# Variants of a minibinder for a phage head-tail connector protein

The target was the phage gp6-like head-tail connector protein from Neisseriaceae.

Target sequence: MALLDLVKAHLRIDGDEHDTLLQHLIASATAECRRFTGLKADAAELSEPDIQTGILLAVQADFDGNPAQRTVYLRAAQALWTPFCRQFGV

Starting binder sequence: PSLDELIKILERLLEEIKKSGKLSEELIQVIEIAIKPLKRQAKRAEKEGDKKAMRMIKKTMEELIEAMKGLL

In silico complex, binder last:
């Protein structure tokens, strides 16, 4: 399942009207994941379930525009990404 | 604080958030999903004596704790 489709399923979005925004948010969250972890754009780890779940949470934070909860979503994403950080001894 | 103490704080804050009734079930599930890998990696890092991993996990836990406190 493509990440866009996963995001739409998680957010319960049935149509295509938000696709451009969601693709931008996915790209932004993926870049954030890469900055946090040190992973390259072609790293196989970017397809790992916990990486993708974290990207999903980062998109959710930005999609709703709810600043009060945004930090929690982002810190949860970072928690999922932490085992994949380049300096994490693996 | 030790990684074990941080884990206890995370779990206590999660229970307080659940009791408050002010947050959506979706956000509670997000926090639960985040805590599981942190606990697993903390136990592994302590067992292996991996000080770099312990520092990174500790920072991540502290930041999540601060975000959760902001919800209460």
């Amino acid at each position: 399942m493509a990440l866009l489709d996963l995001v739409k399923a998680h957010l319960r979005i049935d149509g295509d009207e938000h696709d451009t925004l969601l693709q931008h948010l996915i790209a932004s969250a993926t870049a954030e994941c890469r900055r946090f972890t040190g992973l390259k754009a072609d790293a196989a780890e970017l397809s790992e379930p916990d990486i993708q779940t974290g990207i999903l949470l980062a998109v959710q934070a930005d999609f709703d525009g709810n600043p009060a909860q945004r930090t929690v979503y982002l810190r949860a994403a970072q928690a999922l990404w932490t085992p994949f950080c380049r300096q994490f001894g693996v | 604080p030790s990684l074990d103490e941080l884990i206890k704080i995370l779990e206590r804050l999660l229970e307080e958030i659940k009791k408050s009734g002010k947050l959506s079930e979706e956000l509670i599930q997000v926090i639960e999903i985040a805590i599981k890998p942190l606990k697993r990696q903390a136990k592994r890092a302590e067992k292996e004596g991996d000080k770099k991993a312990m520092r990174m996990i500790k920072k991540t836990m502290e930041e999540l704790i601060e975000a959760m406190k902001g919800l209460l």

All structures and changes in binding described here came from computer predictions for each variant, not from measurements.

## 1. E26N

Introducing E26N into the binder raised its predicted affinity for the target. The glutamate, in helix 2, had only grazed target Q60, whereas the asparagine formed a hydrogen bond with target Y73. A shorter, neutral side chain may have suited this site better. Although binder M56 lost its contact with target T82, the candidate became the parent.

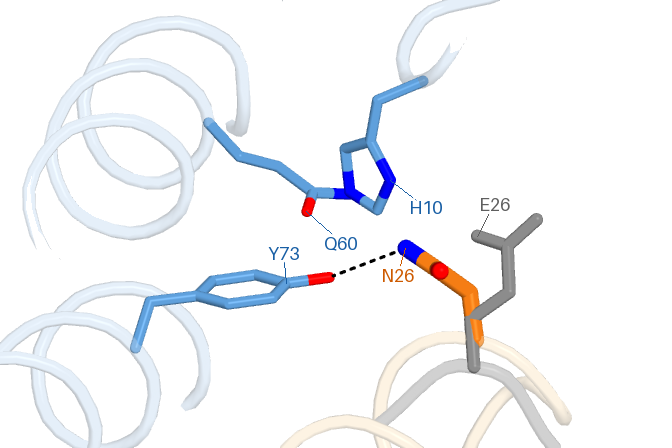
E26N beside target H10, Q60 and Y73, with the old side chain in gray, the new one in orange and target residues in blue. Here and below, any dashes link polar atoms that lie close in one sampled model; only those that persist from model to model count as bonds in the text.

## 2. T60V

When T60V was assessed, the binder was predicted to perform like the parent. The threonine, in helix 3, rested against target A79 and hydrogen-bonded to T82. Valine, which has a methyl in place of the hydroxyl, kept A79 and traded the bond for packing against target F36. Binder M56 also reached F36, and binder P37 met target L80. The added nonpolar contact may have offset the missing bond. The parent was retained.

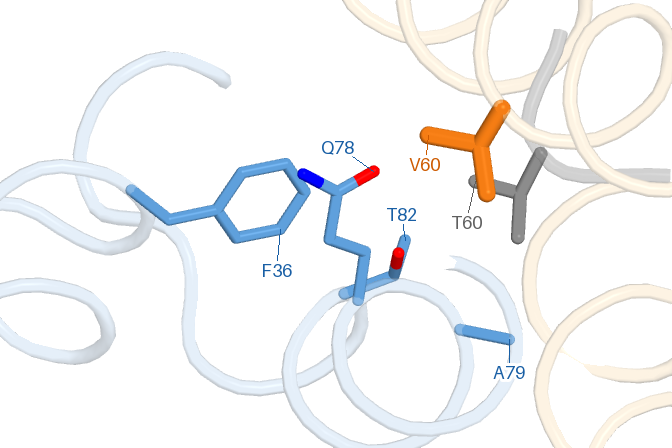
T60V with target F36, Q78, A79 and T82.

## 3. M56R

After M56R, the binder was predicted to bind more loosely. The helix 3 methionine had lain against target C85, Q87 and F88. Arginine kept C85 and gained T82 but left Q87 and F88. In this parent, a charged side chain was apparently a poor substitute for methionine's flexible, nonpolar packing, and the mutation was dropped.

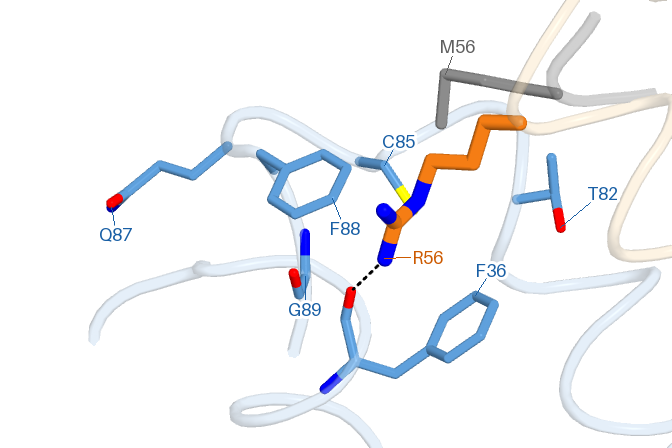
M56R with target F36, T82, C85, Q87, F88 and G89.

## 4. A53M/M56R

If tested, A53M/M56R would be expected to come out level with the parent. R56 held only target C85, while the longer side chain at binder position 53, a turn away, exchanged target F88 for T82 and P83. Comparison with candidate 3 suggested that A53M compensated for the arginine, perhaps by supplying nonpolar contact nearby. Neither mutation was kept.

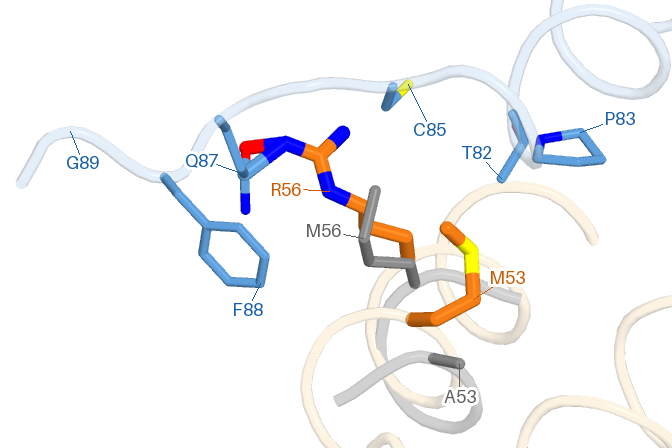
A53M/M56R with target T82, P83, C85, Q87, F88 and G89.

## 5. L23E

Once L23E was made, the modelled binder gripped the target more tightly than the parent did. The leucine, in a loop, had no lasting contact with the target. Glutamate accepted a hydrogen bond from target Q69, probably turning an idle position into a useful polar contact. The mutation was carried forward with E26N.

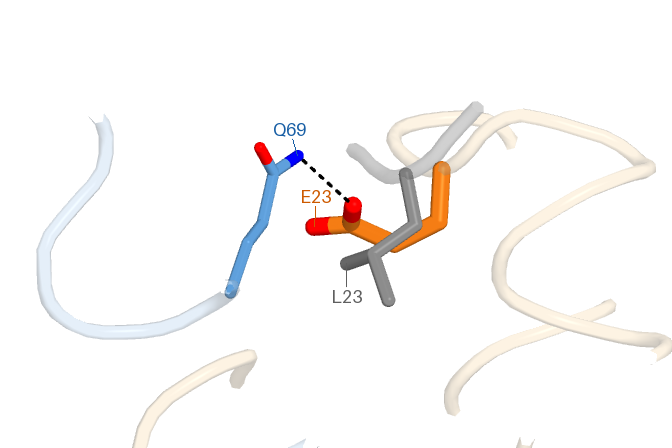
L23E beside target Q69.

## 6. K52M/T60S

Introducing K52M/T60S left the predicted affinity about the same. In helix 3, position 52 shifted from target Q87 to F88. Serine at position 60 still touched target A79 but, despite its hydroxyl, lost the hydrogen bond to T82. Binder I57 also parted from F88. Gains and losses may have cancelled, and the parent stood.

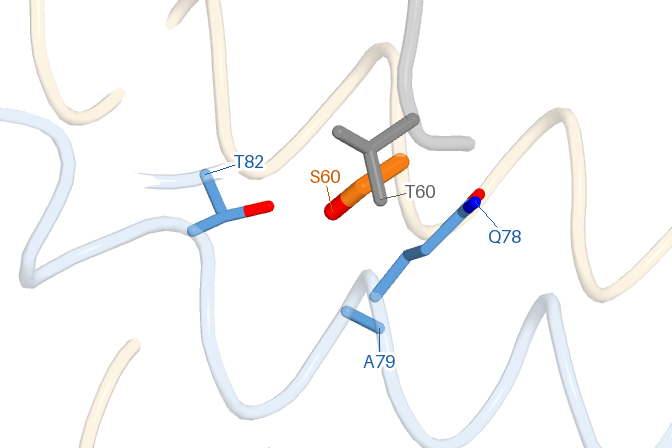
T60S with target Q78, A79 and T82.

## 7. K52Y/A53V

Assessed with K52Y/A53V, the binder matched the parent in predicted binding. Tyrosine lay against target Q87 as lysine had, while valine only brushed it. Binder positions 53, 56 and 57 all lost their packing against target F88, and binder Q29 gained target H10. Close contact with F88 thus seemed dispensable here. The pair was set aside.

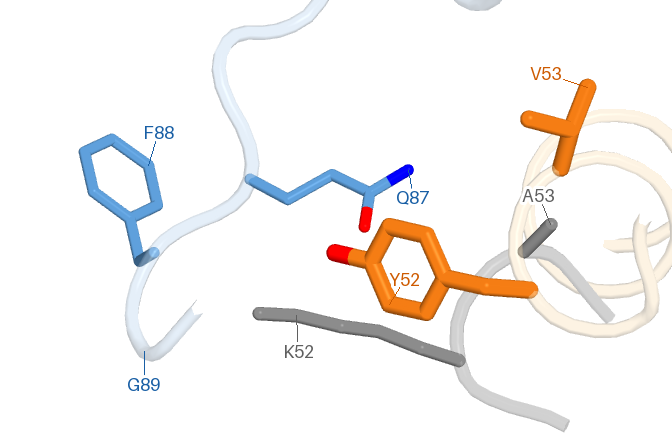
K52Y/A53V with target Q87, F88 and G89.

## 8. N26F/R40L

After N26F/R40L, the binder was expected to bind as before. In this parent, N26 only skimmed target H10, Q60 and Y73, whereas phenylalanine settled against H10, L57 and Y73. Farther along helix 2, leucine removed the salt bridge from R40 to target D50. Binder P37 gained target P83, and binder T60 lost its bond to target T82. Added packing may have balanced the polar losses, and neither mutation was adopted.

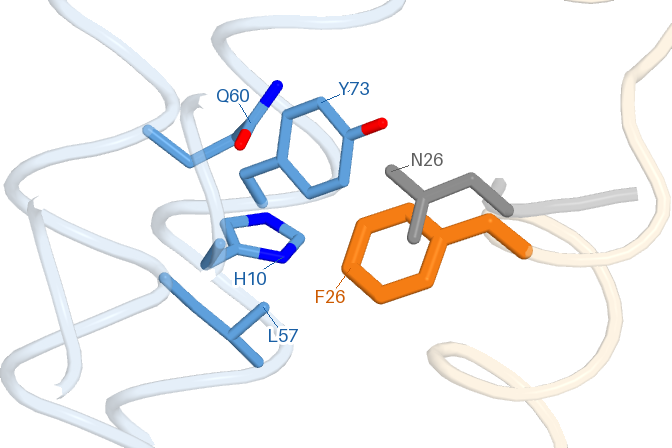
N26F with target H10, L57, Q60 and Y73.

## 9. P37S/T60Q

In a test, P37S/T60Q would be predicted to come out ahead of the parent. Serine, like proline, made only glancing contact near target L80. Glutamine packed against target T82, giving up threonine's hydrogen bond there and its contact with A79. Binder Q41 gained a hydrogen bond to the target A79 backbone and binder M56 regained T82, while binder A53 and I57 left target F88.

Removing a proline may have relaxed helix 2, or glutamine may have reseated helix 3, but neither mutation was tried alone. Both passed into the new parent.

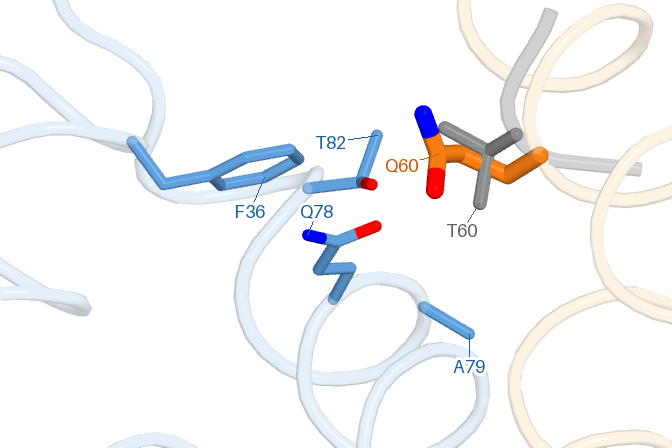
T60Q with target F36, Q78, A79 and T82.

## 10. Q41Y

Once Q41Y was made, the computed grip was about as tight as the parent's. The helix 2 glutamine had bonded to the backbone of target A79 and touched T82 and P83. Tyrosine kept P83 and hydrogen-bonded to target D50 instead, while binder K52 reached target V90. One polar anchor apparently replaced another, and the parent was retained.

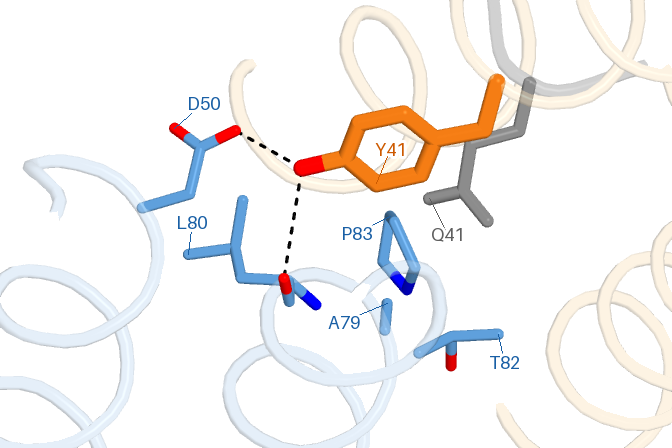
Q41Y with target D50, A79, L80, T82 and P83.

## 11. V30A/R40P

Introducing V30A/R40P raised the predicted affinity. Alanine kept valine's contacts with target L57 and Y73, and proline gave up the salt bridge to target D50. Early in helix 2, binder N26 now packed against target H10 and hydrogen-bonded to its backbone, and binder L27 reached target Q69.

The smaller alanine may have let the helix sit closer, or proline may have altered its course. This candidate alone could not separate the two effects, and both mutations were carried forward.

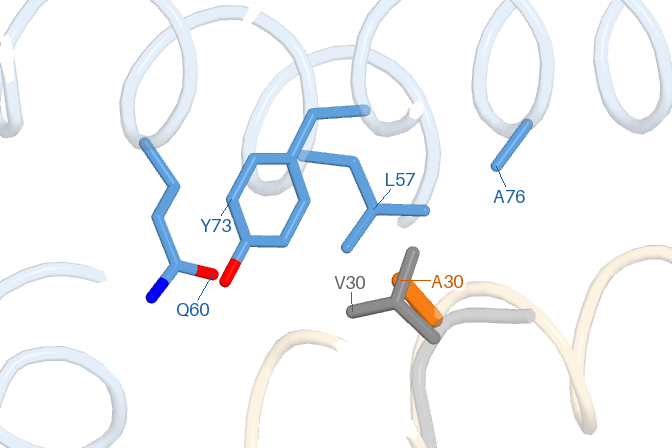
V30A with target L57, Q60, Y73 and A76.

## 12. K52Y

When K52Y was assessed alone, the modelled binder performed like the parent. Lysine had scarcely reached target Q87, and tyrosine leaned on it more fully. Laying a ring against this polar residue seemed to add little, so lysine stayed.

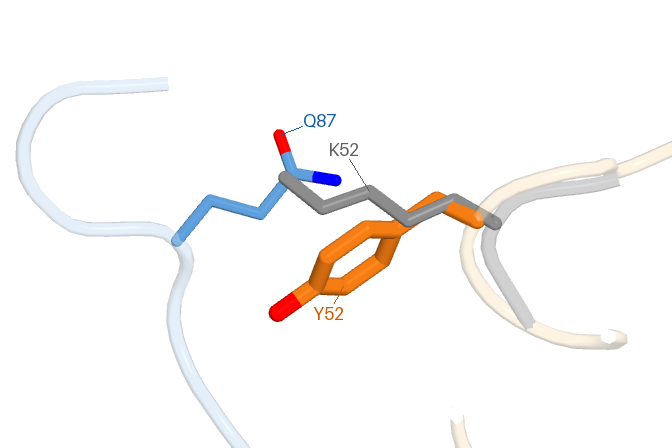
K52Y beside target Q87.

## 13. M56R

After M56R was made in the current parent, the binder was predicted to bind as before. Arginine again touched target T82 and C85 and lost F88. Unlike the methionine replaced in candidate 3, this one had no packing against target Q87 to lose, which may partly explain the different outcome. Methionine was retained.

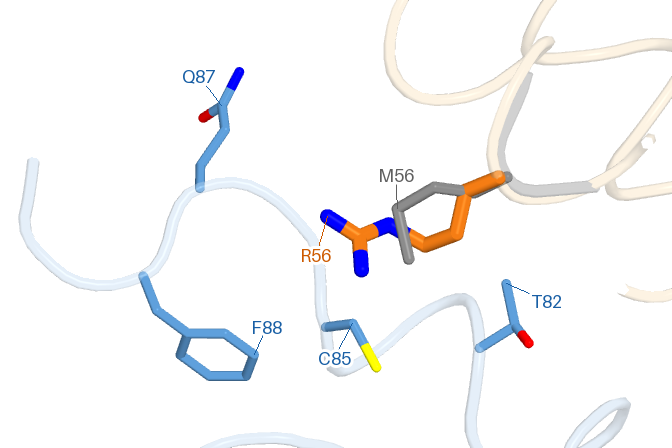
M56R with target T82, C85, Q87 and F88.

## 14. Q60P

If tested, a binder carrying Q60P would be expected to finish level with the parent. Proline kept glutamine's contact with target T82 and exchanged F36 for A79. Proline usually strains a helix, and the contacts did not explain why it was tolerated here. The parent was unchanged.

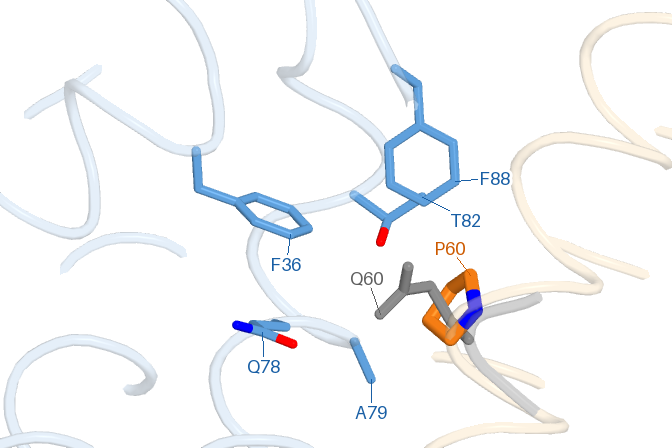
Binder Q60P with target F36, Q78, A79, T82 and F88.

## 15. P40R/K47A

Once P40R/K47A was made, the binder was predicted to hold the target about as tightly as the parent did. Arginine restored the salt bridge to target D50, while position 47, also in helix 2, stayed clear of the target. Binder L27 lost target Q69, and binder Q60 lost target F36. Unless K47A masked an effect, proline was not essential, which pointed to V30A as the likelier source of the gain in candidate 11. The pair was not kept.

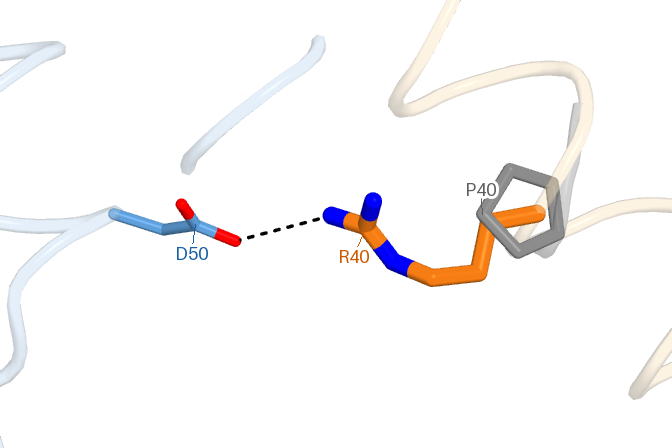
P40R beside target D50.

## 16. K52Q

Introducing K52Q preserved the predicted affinity. Lysine's faint contact with target Q87 gave way to similarly faint ones with F88, G89 and V90, as might be expected at the rim of an interface. The parent was retained.

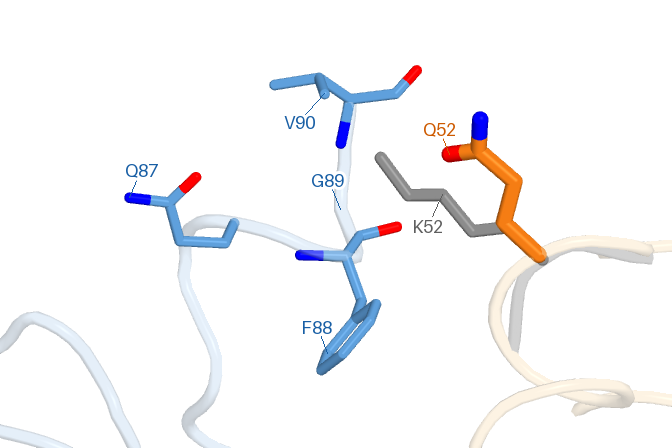
K52Q with target Q87, F88, G89 and V90.

## What the predictions favored

The best design was candidate 11, which carried L23E/E26N/V30A/P37S/R40P/T60Q. It was predicted to bind far better than the starting binder, and its interface was modelled with confidence.

Final binder sequence: PSLDELIKILERLLEEIKKSGKESENLIQAIEIAIKSLKPQAKRAEKEGDKKAMRMIKKQMEELIEAMKGLL

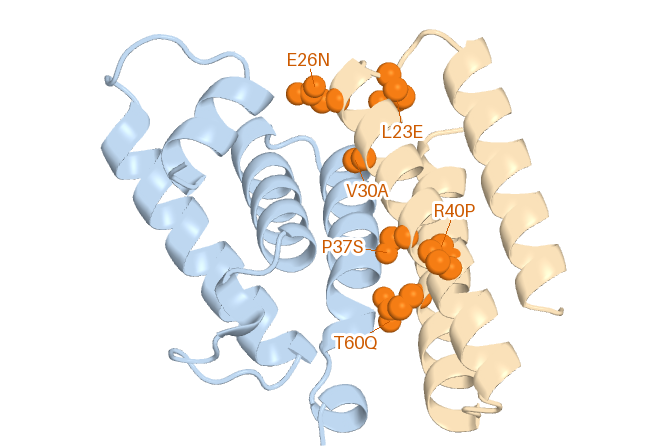
The whole final complex, with the target in pale blue, the binder in pale orange and side chains that differ from the start as orange spheres.

The favored interface had a largely nonpolar center. Binder L27, A30, I31, I33, A34 and L38 in helix 2 covered target L57, V72, Y73, A76, A79 and L80. From helix 3, L64, A67 and L71 lay along the target between A68 and R75, and binder E63 formed a salt bridge with R75. Of these positions only 30 was varied, so the roles of the others were inferred from contacts alone.

Around this center, the predictions favored polar partners on the binder: glutamate at 23 for target Q69, and a neutral asparagine at 26 near target H10. Binder E25 paired with target R12, and either glutamine or tyrosine supplied a hydrogen bond from position 41. A small alanine at 30, serine at 37 and glutamine at 60 were also favored, although each arrived as part of a pair.

Methionine was the safer choice at binder position 56, facing target C85 and F88. Arginine there was the substitution to avoid, since it lowered predicted binding in one parent and never produced a candidate that beat its parent. The predictions gave little reason to add bulk at binder position 52 or to pursue the salt bridge with target D50.